Client: The target is a bacterial TfoX N-terminal domain-containing protein.

Target sequence: MATKKKEKSGWPGYREDVVQLLDELFDGDDGIVRGQMMGHPSWYVLVGGKKKLFVSAWEHGITLKLSEELANEMFEEGRGRPFEPMGPGKAMKGWVYVDKPDLDEIRSEEEMIHAARDYVSGGQG

Starting minibinder: GEEEEREEELERLARELARILRGRRERDPDEVYRRMKRILDRMARVVPEVAPDAFEFLKFGLYRAFVKPGNPVAYDFSDPEIDRFLRRILAFVQ

This is the structural model for those sequences.
């Protein structure tokens, strides 16, 4: 395995092109607010005056909150993997990490990003 | 009444979690994680009206702050419910 991640000193922990993609996707949507989660740009849907997190720009891609069924579908299709920000074996249930070098591969998950928004809003996600 | 019993249980759990965090350096980080998870899962059951993700992110934030600190990033939970539980726990860590 390659050596440590310390070569990323000064790295903010997210890609600016992913941030721009998500900003553009939700530009002008009054039901969506941008914020932060653990220092990462994040998008929340307003539900009854409460903010519900559904997608973050994380390291080399995004992480998004889906129903167990859709998350498993993405895992089986190789479109994402369990989100483990606390280390191996410490997955955050329902969170899918999509780390693709090609931004178009992240953009192609737009339907799942909207599914994540719907899920945390009380939908099927 | 029932609400008072819930608050007493939440306080008991927060004190236990704080004790685990204060003793974190004397244990394997994976063991600290498992103990934190058990307590936070129990807290989630005491207040089922709070979304389960709130407790997942609380666990993440506490783990990063106390157990395996990464890059010191702003600890910013936009969800007031997460922040309230965080404040309760931190009051007992001292």

Consultant: All structures and binding effects here are computed, with nothing measured in an assay.

Client: Could A51D+A74P boost the binder's affinity? Both are loop positions: A51 has no steady target contact, and A74 grazes target M38 and G39.

Consultant: Yes, it is predicted to boost binding, and this candidate becomes the parent. P74 rests against M38 and G39, D51 just reaches target K52, and binder D53 gains a hydrogen bond to target W95. Proline may stiffen the loop while aspartate suits the nearby lysine, but their contributions can't be separated.

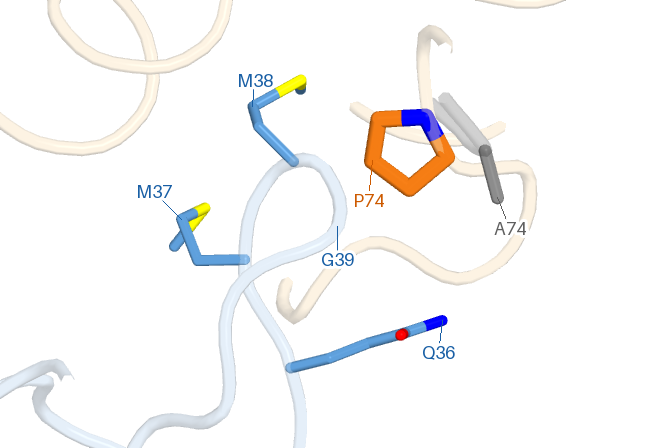
A74P beside target M38 and G39, with the old side chain gray, the new orange and target residues blue. These views use one predicted model apiece and draw its polar contacts as dashes; the discussion ignores those that don't recur across predictions.

Client: Would F57N+R64K tighten or loosen the grip? In helix 3, F57 nestles among target M37, L53, W58, F83, M92 and W95, while R64 forms a salt bridge with target E59.

Consultant: Loosen it, the model predicts. The binder shifts, with N57 only brushing target M92 and K64 brushing target P85. A small polar side chain probably cannot fill that hydrophobic pocket, though the lost salt bridge may matter too.

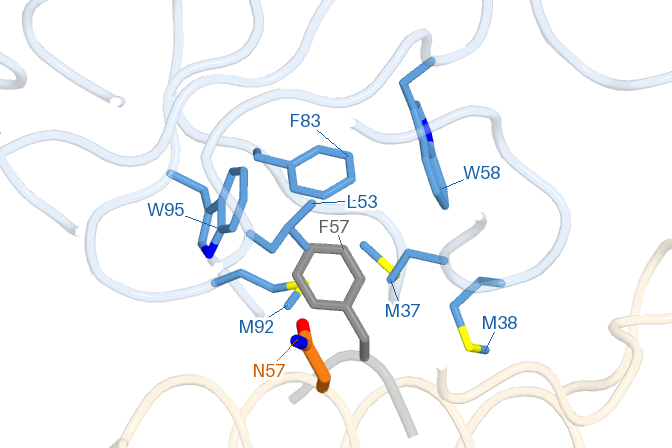
F57N among target M37, L53, W58, F83, M92 and W95.

Client: Explain what E5R+R64M does to binding. E5, in helix 1, has no steady contact; R64 pairs with target E59.

Consultant: It enhances predicted binding, and both changes carry forward. The binder repositions: M64 lies against target M86, and binder F60 and V73 reach target W11. R5 makes no steady contact, so added hydrophobic packing is the plausible, though unisolated, cause.

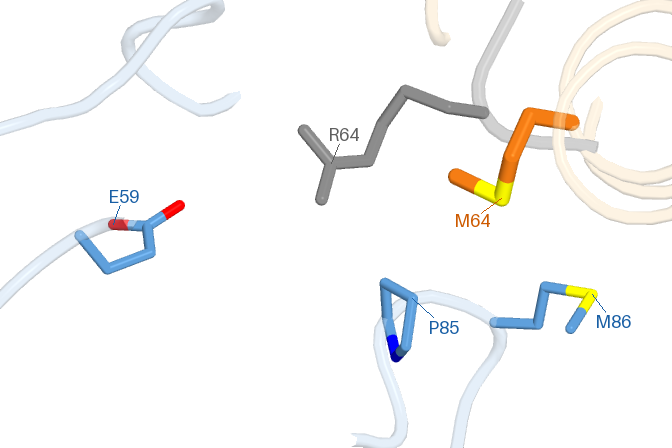
R64M near target E59, P85 and M86.

Client: In the model, does F60V tighten or loosen the complex? F60, in helix 3, touches target W11, M38, W58, P85, M86 and M92.

Consultant: It loosens the modelled complex. V60 loses W11 and M38, and binder M64 and Y75 also lose contacts. Valine seems too short to span this patch.

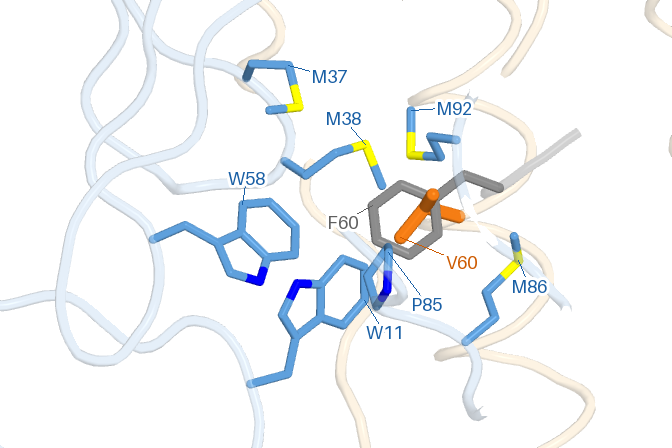
F60V among target W11, M38, W58, P85, M86 and M92.

Client: Say whether Y33D+M64I hurts or helps. Y33, in helix 2, leans on target M86 and K90; M64 also touches M86.

Consultant: It hurts, by prediction. D33 forms a salt bridge with K90, but neither new residue holds M86. The charge pair apparently cannot replace that hydrophobic cover.

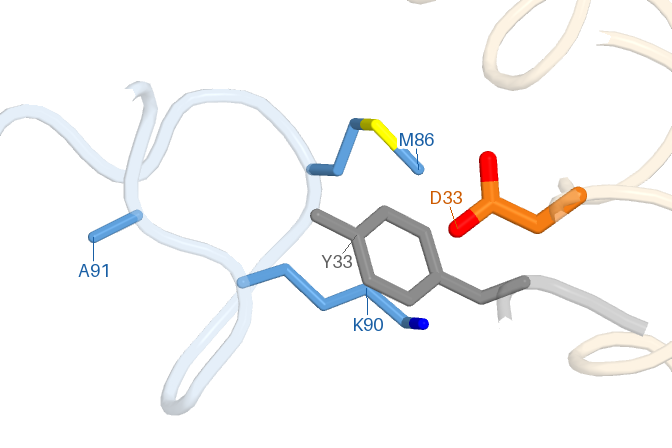
Y33D beside target M86, K90 and A91.

Client: Could G23A+S78G strengthen binding? G23, in helix 1, has no steady contact; loop residue S78 skims target G35, Q36, Y44 and K51.

Consultant: No, predicted binding stays about level, so the parent stands. A23 remains off the interface and G78 grazes only K51. Neither position seems to contribute much.

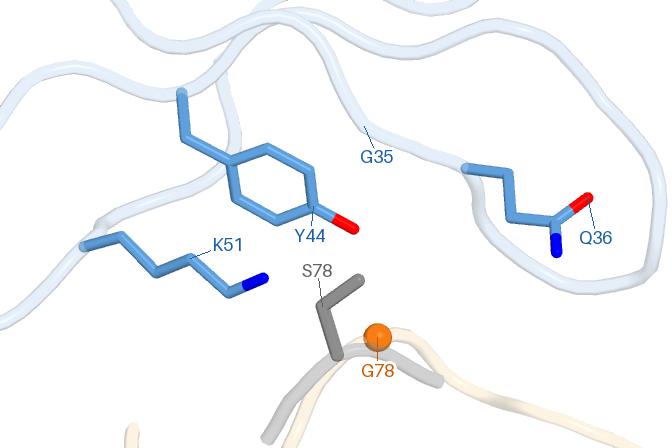
S78G near target G35, Q36, Y44 and K51.

Client: Would D30G+D53G tighten or loosen the grip? D30, in helix 2, forms a salt bridge with target K90, as D53, in helix 3, does with target K65.

Consultant: Loosen it greatly, in the prediction, which no longer places the binder with confidence. Glycine removes the charges and may also destabilize both helices; either change could be responsible.

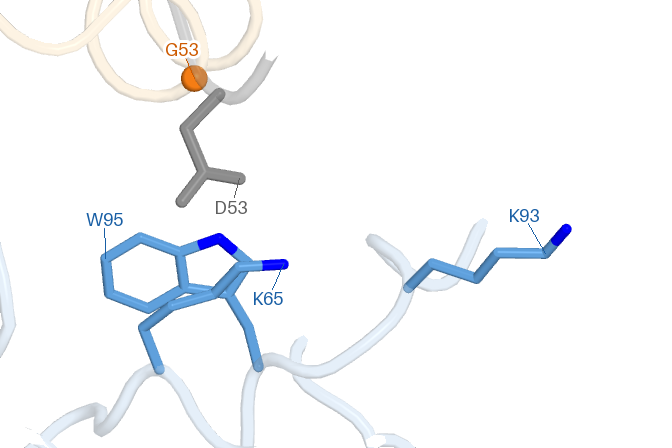
D53G near target K65, K93 and W95.

Client: Explain what F60M does. F60 spans the target patch from W11 and M38 to M86 and M92.

Consultant: It leaves predicted binding about unchanged, and the parent keeps F60. Methionine touches the same target residues, suggesting that hydrophobic reach matters more here than an aromatic ring.

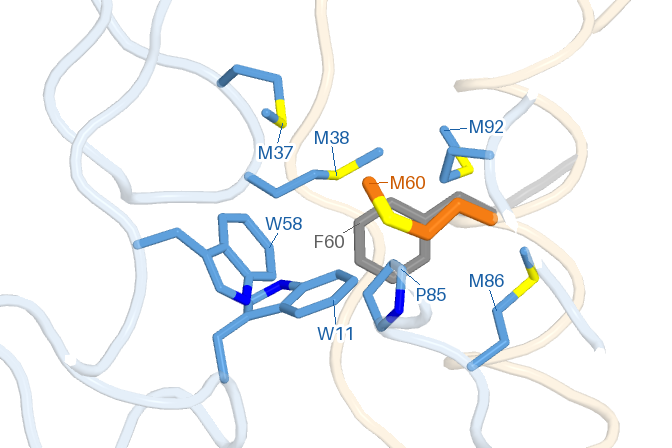
F60M among target W11, M38, W58, P85, M86 and M92.

Client: Does E49D tighten or loosen the modelled complex? This loop glutamate lightly touches target K50.

Consultant: It loosens the modelled complex. D49 makes a backbone hydrogen bond with K50, but binder D51 loses its salt bridge to target K52, and binder K59 leaves target M86. The shorter side chain may rearrange the loop unfavorably.

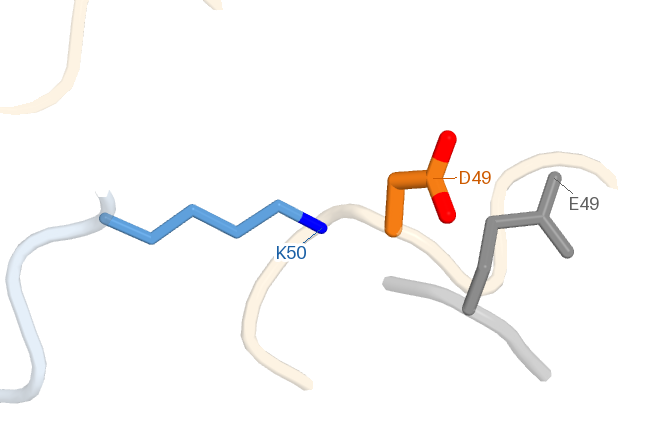
E49D beside target K50.

Client: Say whether K59E+D76N hurts or helps. K59, in helix 3, rests on target M86. Loop residue D76 touches target Q36 and shares a backbone hydrogen bond with target M38.

Consultant: It is predicted to hurt. E59 on the binder only grazes M86, and N76 hydrogen-bonds to Q36 in place of the M38 backbone link. Either loss could explain it.

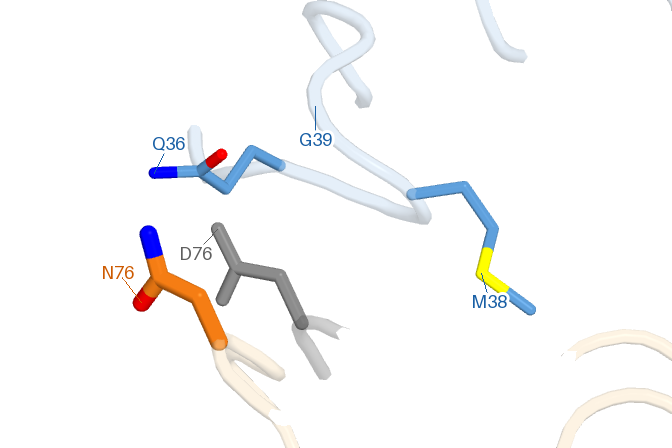
D76N beside target Q36, M38 and G39.

Client: Could E56H+P74A raise affinity? E56, in helix 3, brushes target A91, M92 and K93; P74 brushes target W11, M38 and G39.

Consultant: No, it is predicted to reduce binding sharply. H56 grazes only M92, A74 loses steady contact, and the salt bridge from binder D51 to target K52 disappears. Such light contacts hardly explain the drop; losing an acid near K93 and the proline's stiffness might.

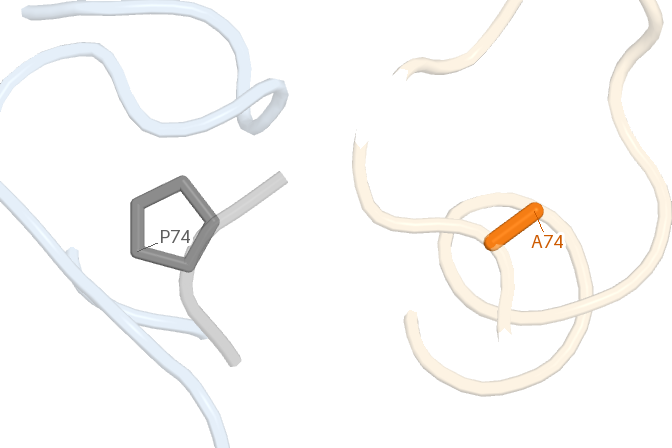
P74A, with the old binder laid onto the new pose and no target residue close enough to draw.

Client: Would V93A tighten or loosen the grip? Binder V93, in helix 4, has no steady target contact.

Consultant: Tighten it, the model predicts, making this the parent. A93 is also off the interface, yet binder E56 now settles against target K93, and binder D76 against target M38. The effect seems indirect, perhaps through how the helices fit together.

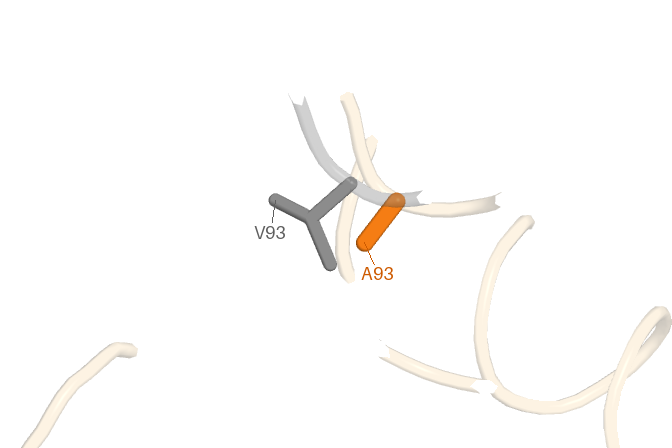
V93A, with no target residue close enough to draw.

Client: Explain what F60V does in this parent, where F60 still covers target W11, M38, W58, P85, M86 and M92.

Consultant: It impairs predicted binding severely. V60 keeps those partners except W58, but presumably fills the space between them less well.

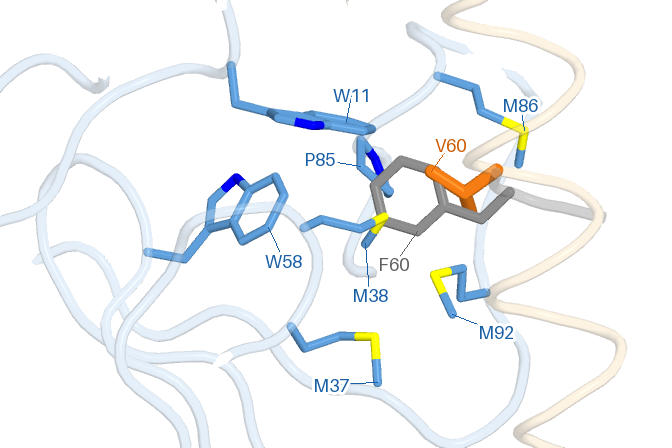
F60V among target W11, M38, W58 and M86.

Client: In the model, does F60V+F85Y tighten or loosen the complex? F60 holds that same patch; binder F85, in helix 4, has no steady contact.

Consultant: It loosens the modelled complex greatly. The binder shifts, V60 loses target W11 and W58, and Y85 stays off the interface. Valine alone does comparable damage, so it is the likely cause.

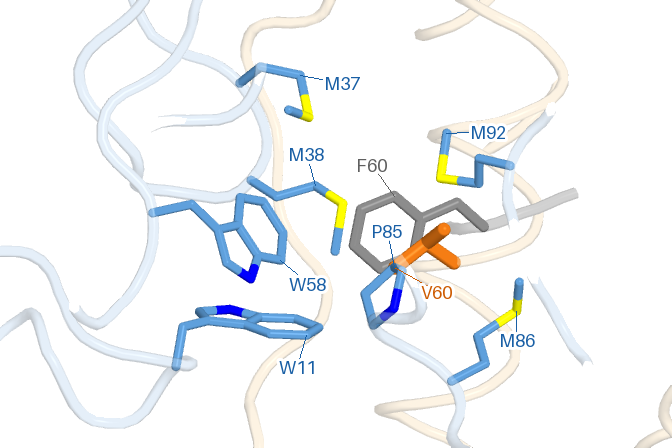
F60V near target W11, W58, P85 and M92.

Client: Say whether F60V+F77L hurts or helps. F60 and loop residue F77 both contact target M38.

Consultant: It hurts badly, by prediction. In a shifted pose, L77 still touches M38, but V60 retains only target P85, M86 and M92. Leucine apparently cannot offset valine's short reach.

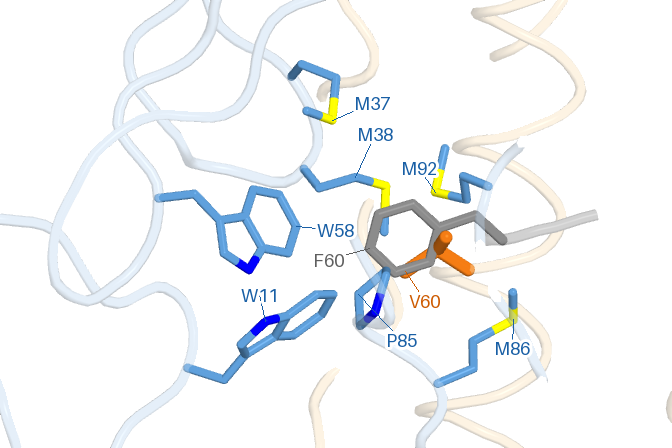
F60V near target M38, P85, M86 and M92.

Client: Could K59L+F60V boost binding? K59 grazes target M86, which F60 contacts along with the surrounding patch.

Consultant: No, predicted binding falls, though less than with F60V alone in this parent. The binder moves, V60 misses target W58, and L59 settles onto M86. That hydrophobic contact may partly compensate.

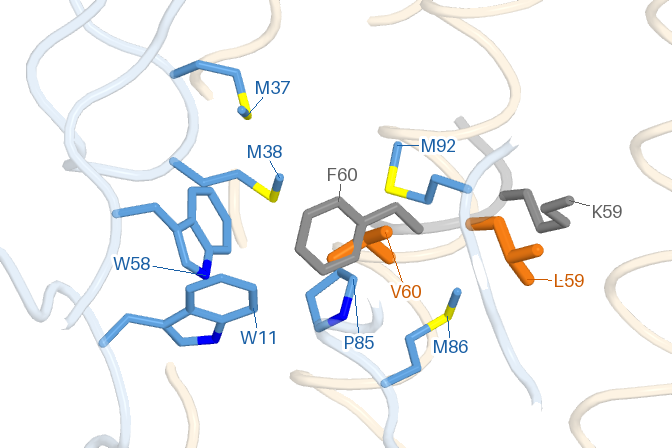
K59L+F60V near target W58, P85, M86 and M92.

Client: Would F92L tighten or loosen the grip? Binder F92, in helix 4, has no steady target contact.

Consultant: Loosen it, in the prediction. L92 makes no contact either, but binder V73 loses target W11, and binder D76 loses target M38 and G39. The ring may support that loop from within the fold.

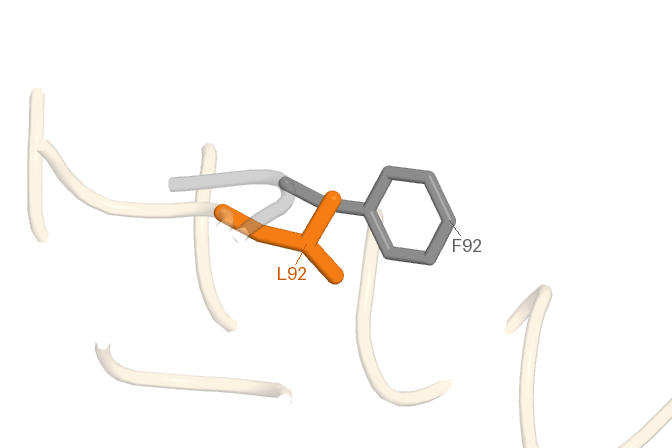
F92L, with no target residue close enough to draw.

Client: Explain what F77L does on its own. F77 lies against target M38.

Consultant: It impairs predicted binding. L77 has no steady contact, and binder F60 and V73 lose target W11. The larger ring probably covers the methionine better and steadies its neighbors.

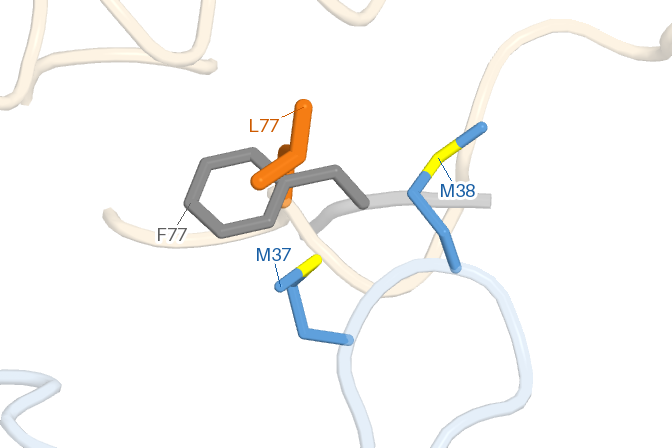
F77L beside target M37 and M38.

Client: Does V67L+S78G tighten or loosen the modelled complex? Neither V67, in helix 3, nor S78 steadily touches the target in this parent.

Consultant: It loosens the modelled complex. L67 stays off the interface and G78 skims target Y44 and K51, while binder D51 and E56 lose their links to target K52 and K93. S78G was tolerated earlier alongside G23A, which tentatively points to leucine crowding the fold.

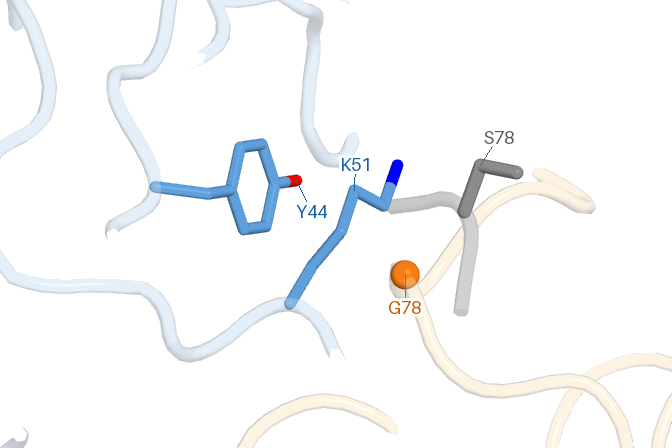
S78G near target Y44 and K51, with the old binder laid onto the new pose.

Client: Which design is best overall, and what does this target want?

Consultant: The best carries E5R+A51D+R64M+A74P+V93A. Its predicted binding is far better than the start's, with a confidently modelled interface.

Final sequence: GEEERREEELERLARELARILRGRRERDPDEVYRRMKRILDRMARVVPEVDPDAFEFLKFGLYMAFVKPGNPVPYDFSDPEIDRFLRRILAFAQ

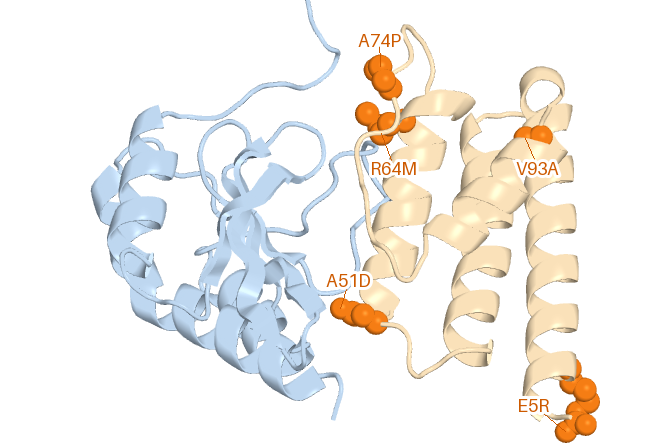
The final complex, target pale blue and binder pale orange, with side chains that differ from the start as orange spheres.

Consultant: The predictions favor a hydrophobic center built on helix 3. Binder F57 fills the pocket of target M37, L53, M92 and W95. Position 60 needs a long hydrophobic side chain, phenylalanine or methionine, reaching from target W11 and M38 across W58 to M86. Binder Y33, Y63 and M64 cover M86, while F77 covers M38.

Around that center, they favor acids facing target lysines: binder D30 with K90, D51 with K52, D53 with K65, D41 and E56 with K93, and E81 with K50. Away from the interface, binder F92 and A93 are preferred.

They argue against valine at 60, leucine at 77 and shortening E49. With less certainty, since these came in combinations, avoid asparagine at 57, glycines at 30 and 53, and giving up the packing on target M86 for a salt bridge.